User: The target is the flagellar export chaperone FliS from Gammaproteobacteria.

Target sequence: MRRAIKMYNHMNAQTQLTDASPHKVIQLLMAGAIDRLIKVSAMMENGSGNYHDTLANAIDIILALNSALDMEKGGEISENLNALYDYMQLQLVQANIEKDHKKVDEVVELIKTIKDGWDQISDQV

Starting minibinder: SELEEEFLDFLKEVYEKNPEFRKLFKEKPHLAIMLFPYVTEDLFSDFFDEVREKYEGDLEGLLRYRREFRERIISLFQ

Model: All structures and binding outcomes here are computational estimates, not measurements.

User: The first trial puts lysine in place of binder Phe36, which has no steady target contact. Is predicted binding tighter, looser or the same?

Model: Much looser, and no reliable bound arrangement emerges. The contacts don't explain this; perhaps the ring supports the binder's own fold.

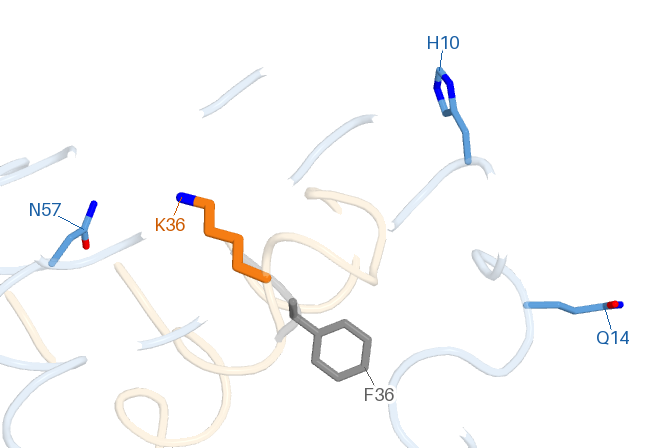
Lysine (orange) in place of binder Phe36 (gray), with target His10, Gln14 and Asn57 in blue. Throughout, dashed lines are the polar contacts of just the one model drawn; the text goes by what most predictions agree on, which may be fewer bonds.

User: Binder Val39 rests against target His10, Ala13 and Leu17. Is lysine in its place expected to increase affinity?

Model: No, little change is expected, so valine stays. Lysine keeps target Leu17 and hydrogen-bonds to Gln16, which may offset the lost packing.

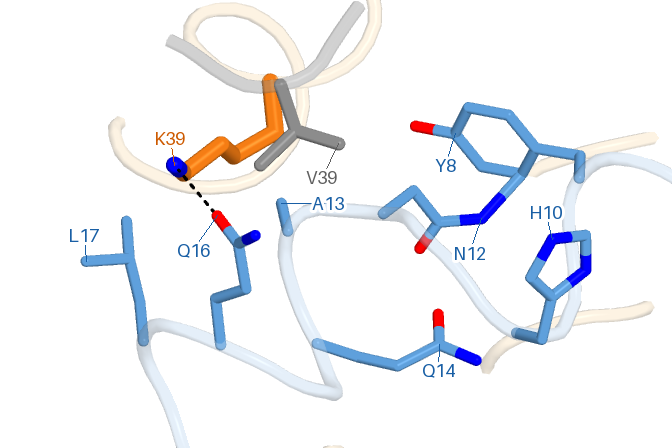
Lysine in place of binder Val39, with target Ala13, Gln16 and Leu17.

User: Binder Asp58, in a loop, only grazes target His52. Which way does alanine in its place push predicted binding?

Model: Sharply downward, with no dependable placement on the target. Aspartate may stabilize the turn into the binder's fourth helix.

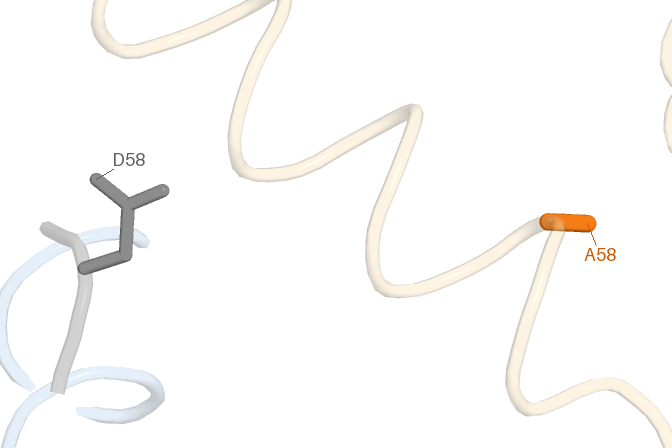
Alanine in place of binder Asp58, overlaid on the incumbent's pose.

User: Binder Leu43 lies against target Lys6 and His10. Is isoleucine in its place an improvement?

Model: No, modelled binding is about equal, and leucine stays. Isoleucine meets target Lys6 and Asn9, apparently an even trade.

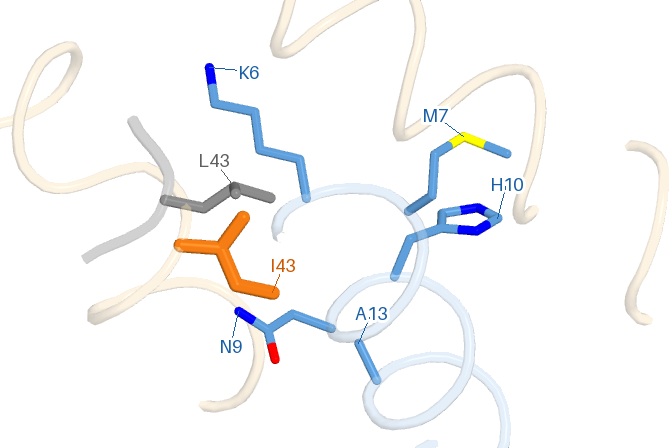
Isoleucine in place of binder Leu43, with target Lys6, Asn9 and His10.

User: Take histidine in place of that Leu43, plus phenylalanine in place of binder Glu13, which brushes target Met7. Does this weaken the binder?

Model: Yes, it is predicted to be weaker. Phenylalanine reaches target Ala4, Ile5 and Tyr8, and histidine hydrogen-bonds to target His10. But the binder shifts, and its Leu31 and Met34 lose some hydrophobic contacts, probably outweighing the gains. Neither substitution can be blamed alone.

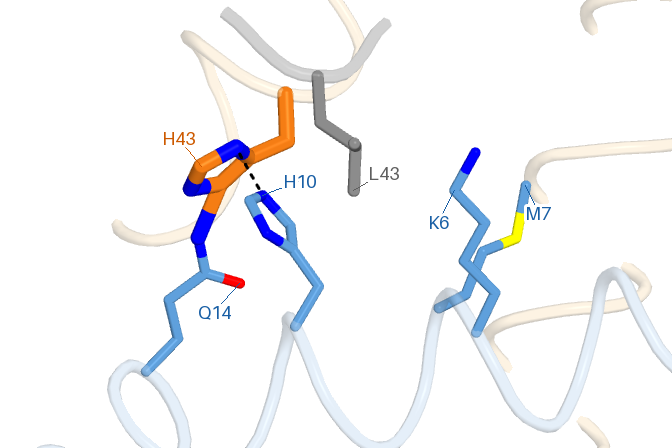
Histidine in place of binder Leu43, with target Met7 and His10.

User: Binder Leu59 touches target His52, Leu55 and Asn96. Binder Arg66 forms salt bridges with target Asp53 and Asp60, touches Ala56 and hydrogen-bonds to Asn57. What is the verdict on isoleucine in place of Leu59 with asparagine in place of Arg66?

Model: Looser binding is predicted. No trustworthy complex emerges, and this trial alone cannot separate the two substitutions.

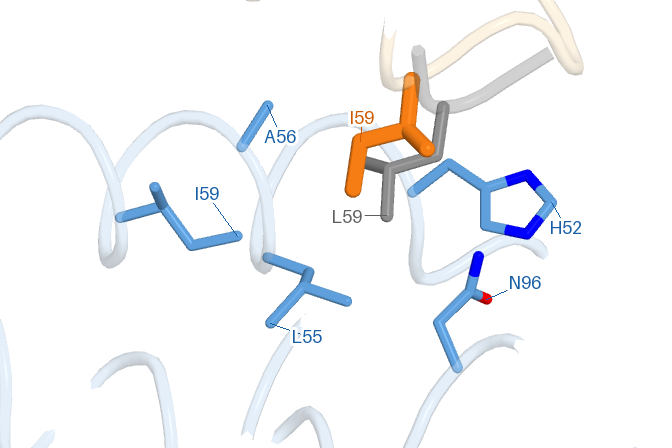
Isoleucine in place of binder Leu59, with target His52, Leu55 and Asn96.

User: Binder Leu31 nestles against target Val25, Ile26 and Ala68. Should affinity rise with valine in its place, plus aspartate in place of binder Leu43, beside target Lys6 and His10?

Model: No real change is expected, so the starting design remains the incumbent. Valine touches target Leu29 instead, while aspartate meets target Lys6 and Met7. Both positions seem to allow some variety.

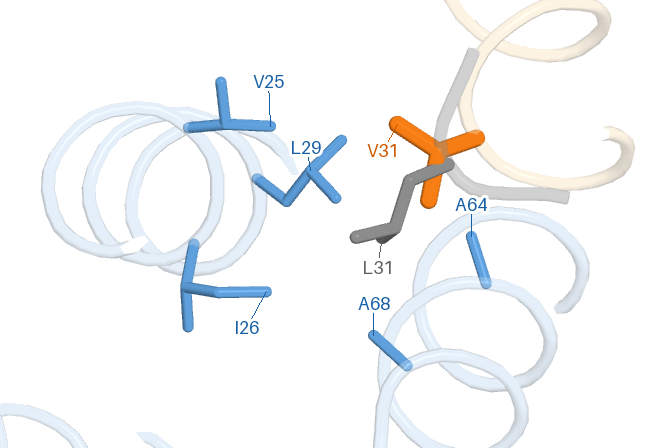
Valine in place of binder Leu31, with target Val25, Ile26 and Leu29.

User: Which way does binding move with only asparagine in place of binder Arg66, the partner of target Asp53 and Asp60?

Model: Strongly upward in the prediction, making this the incumbent. Asparagine trades the salt bridges for a hydrogen bond to target Asp60, while binder Leu59 gains target Ile59 and binder Phe21 gains target Leu17. A shorter side chain may let the helices seat better. This also points to isoleucine as the liability in the earlier pair.

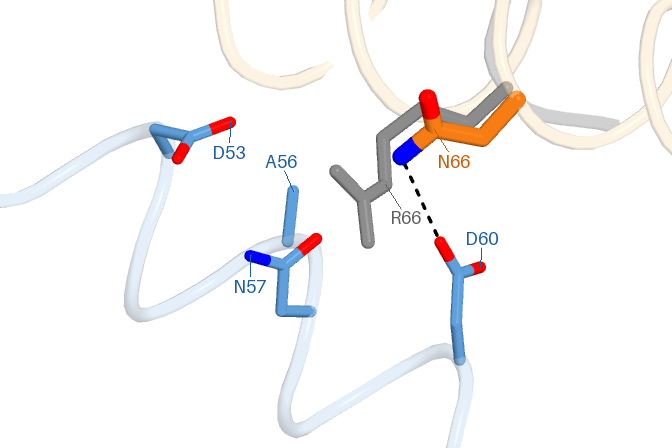
Asparagine in place of binder Arg66, with target Asp53, Asn57 and Asp60.

User: Binder Val39 now touches target Ala13 and Leu17. Does methionine in its place make a weaker binder?

Model: Yes, far weaker as modelled. Methionine only skims those residues, the binder shifts, and its Phe21 loses target Leu17. Since lysine is tolerated in the starting design, length alone is an unlikely explanation.

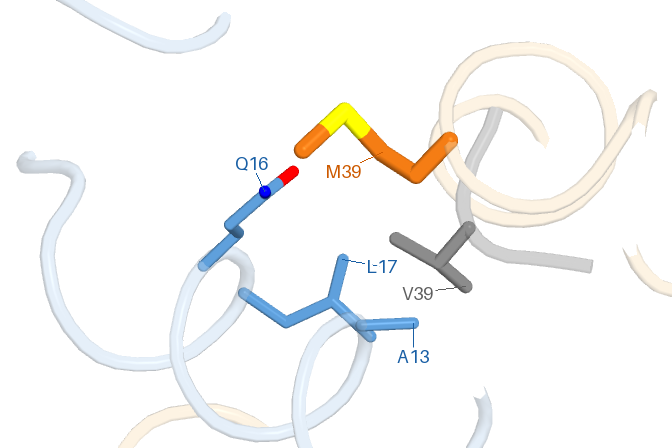
Methionine in place of binder Val39, with target Ala13, Gln16 and Leu17.

User: Binder Leu35 contacts target Leu17 and Val25, while binder Thr40 has no lasting contact. Is tyrosine in place of Leu35 with serine in place of Thr40 an improvement?

Model: No, a large predicted regression. Tyrosine keeps those partners, adds target Ala20 and Leu28, and hydrogen-bonds to the backbone of target Gln16; serine hardly reaches target Ala13. These contacts don't account for the loss.

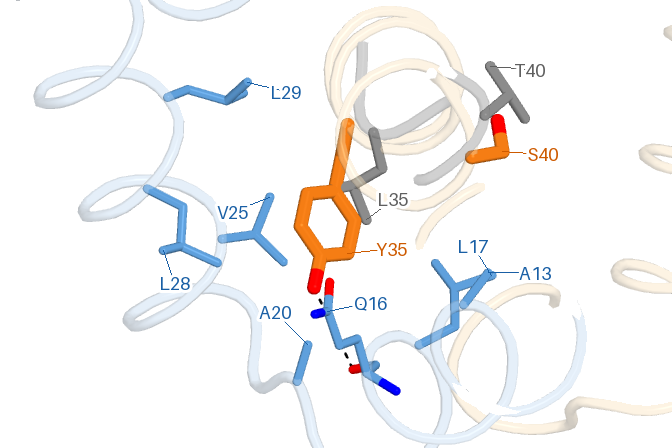
Tyrosine and serine in place of binder Leu35 and Thr40, with target Ala13, Gln16, Leu17 and Val25.

User: Binder Met34 lies across target Leu29, Asp60, Ile61 and Ala64. With serine in its place, and isoleucine in place of binder Leu35 against target Leu17 and Val25, is binding tighter, looser or the same?

Model: Far looser by prediction, with no convincing docked structure. Serine removes hydrophobic bulk and isoleucine branches near the backbone, so either could spoil the fit.

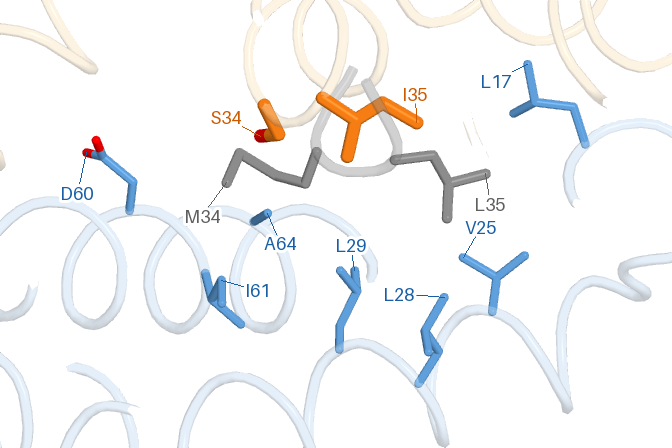
Serine and isoleucine in place of binder Met34 and Leu35, overlaid on the incumbent's pose, with target Leu17, Val25, Leu29 and Ile61.

User: Binder Asn66 hydrogen-bonds to target Asp60. Is serine in its place expected to raise affinity?

Model: No, a decrease is expected. Serine bonds to the same aspartate, so that bond and a short side chain seem insufficient to explain asparagine's advantage.

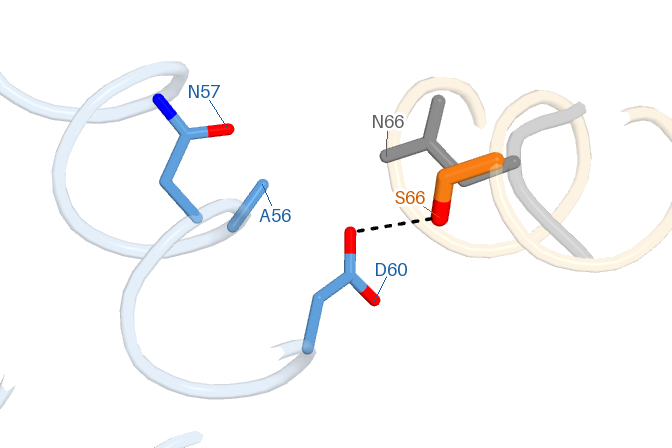
Serine in place of binder Asn66, with target Ala56, Asn57 and Asp60.

User: In a binder loop, Glu56 has no regular target partner and Gly57 grazes target His52. Where do arginine in place of Glu56 and serine in place of Gly57 push binding?

Model: Steeply downward, as computed, leaving the binder's placement uncertain. The loop may need glycine's backbone freedom, or the charge reversal may disturb it.

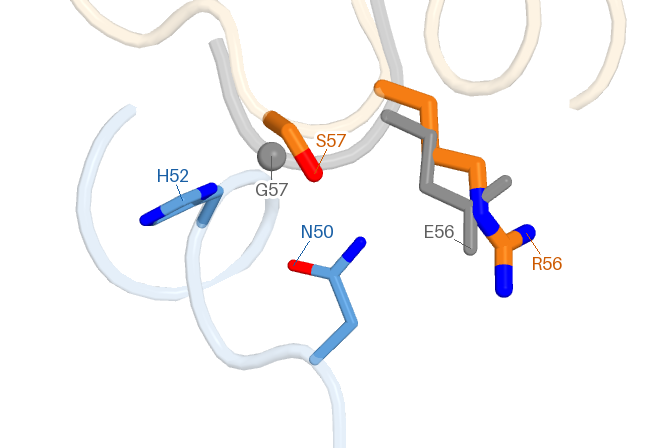
Arginine and serine in place of binder Glu56 and Gly57, with target Asn50 and His52.

User: Neither Pro37 in the binder's third helix nor Leu76 in its fourth steadily touches the target. Is isoleucine in place of Pro37 with glutamate in place of Leu76 an improvement?

Model: Yes, a predicted improvement, and both join the incumbent. Neither new residue engages the target, but binder His30 gains target Ala64, and binder Glu41 forms a salt bridge with target Arg36. Removing proline may regularize the helix, though the glutamate could also be responsible.

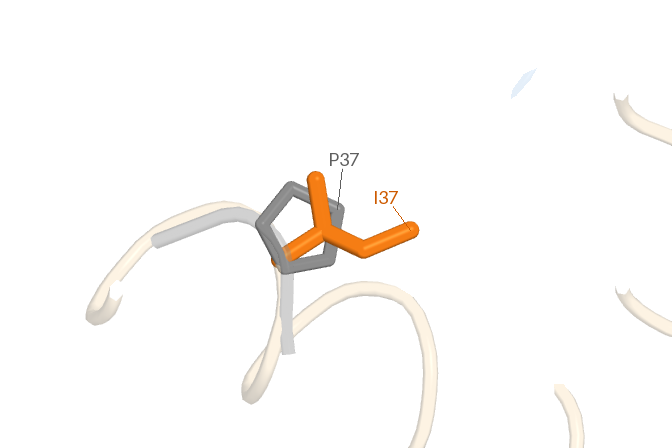
Isoleucine in place of binder Pro37, with no target residue close enough to show.

User: Binder Leu63 covers target Ala56 and Ile59. Does asparagine in its place weaken binding?

Model: Yes, greatly, according to the prediction. Asparagine scarcely reaches either residue, and its polar amide probably suits this hydrophobic patch poorly.

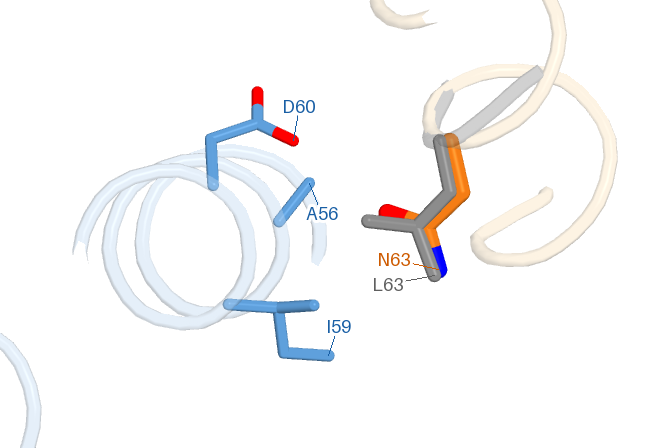
Asparagine in place of binder Leu63, with target Ala56, Ile59 and Asp60.

User: What is the verdict on tyrosine alone in place of binder Leu35, which still touches target Leu17 and Val25?

Model: Tighter predicted binding, so it is kept. Tyrosine extends the packing to target Ala20 and Leu28 and hydrogen-bonds to the target backbone at Gln16 and Asp19, plausibly using both ring and hydroxyl. Binder Glu20 and Leu24 also engage target Ala20, although that glutamate nears the like-charged target Asp19. The earlier tyrosine trial includes binder Ser40 and lacks Ile37 and Glu76, so either difference could explain the reversal.

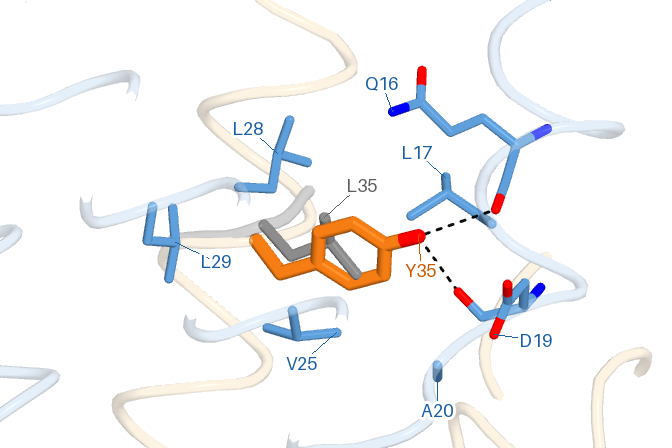
Tyrosine in place of binder Leu35, with target Gln16, Asp19, Ala20 and Leu28.

User: Which design is best overall?

Model: This incumbent, carrying Tyr35, Ile37, Asn66 and Glu76. It has a confidently modelled interface and is predicted to bind far better than the start.

Final sequence: SELEEEFLDFLKEVYEKNPEFRKLFKEKPHLAIMYFIYVTEDLFSDFFDEVREKYEGDLEGLLRYNREFRERIISEFQ

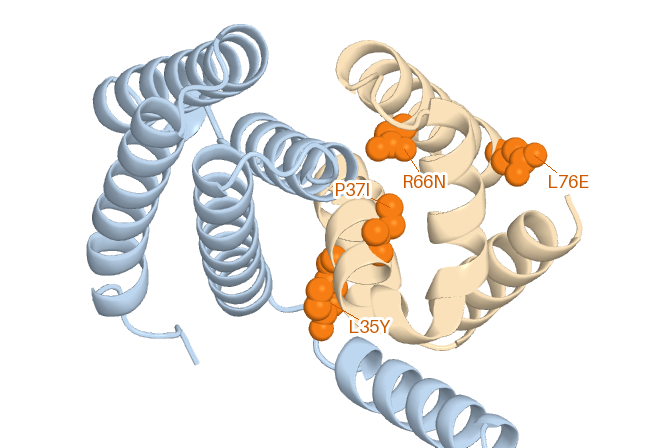
The final complex, with the target pale blue, the binder pale orange and the changed side chains as orange spheres.

User: What does this target want from a binder?

Model: The predictions favor a hydrophobic center, with binder Leu31, Met34, Tyr35, Tyr38 and Val39 covering target Leu17, Val25, Leu28, Leu29 and Ile61, and binder Leu59 and Leu63 on target Ala56 and Ile59. Polar groups complete the modelled interface: binder Tyr35 reaches the target backbone, binder Asn66 and Arg70 meet target Asp60, and binder Glu41 pairs with target Arg36.

On the binder, they prefer asparagine to arginine or serine at 66, favor Ile37 together with Glu76, and allow some latitude at 31 and 43. They argue against asparagine at 63, methionine at 39, isoleucine at 59, and serine at 34 paired with isoleucine at 35. They also favor leaving Phe36 and the loop from Glu56 to Asp58 alone, however little these touch the target at first.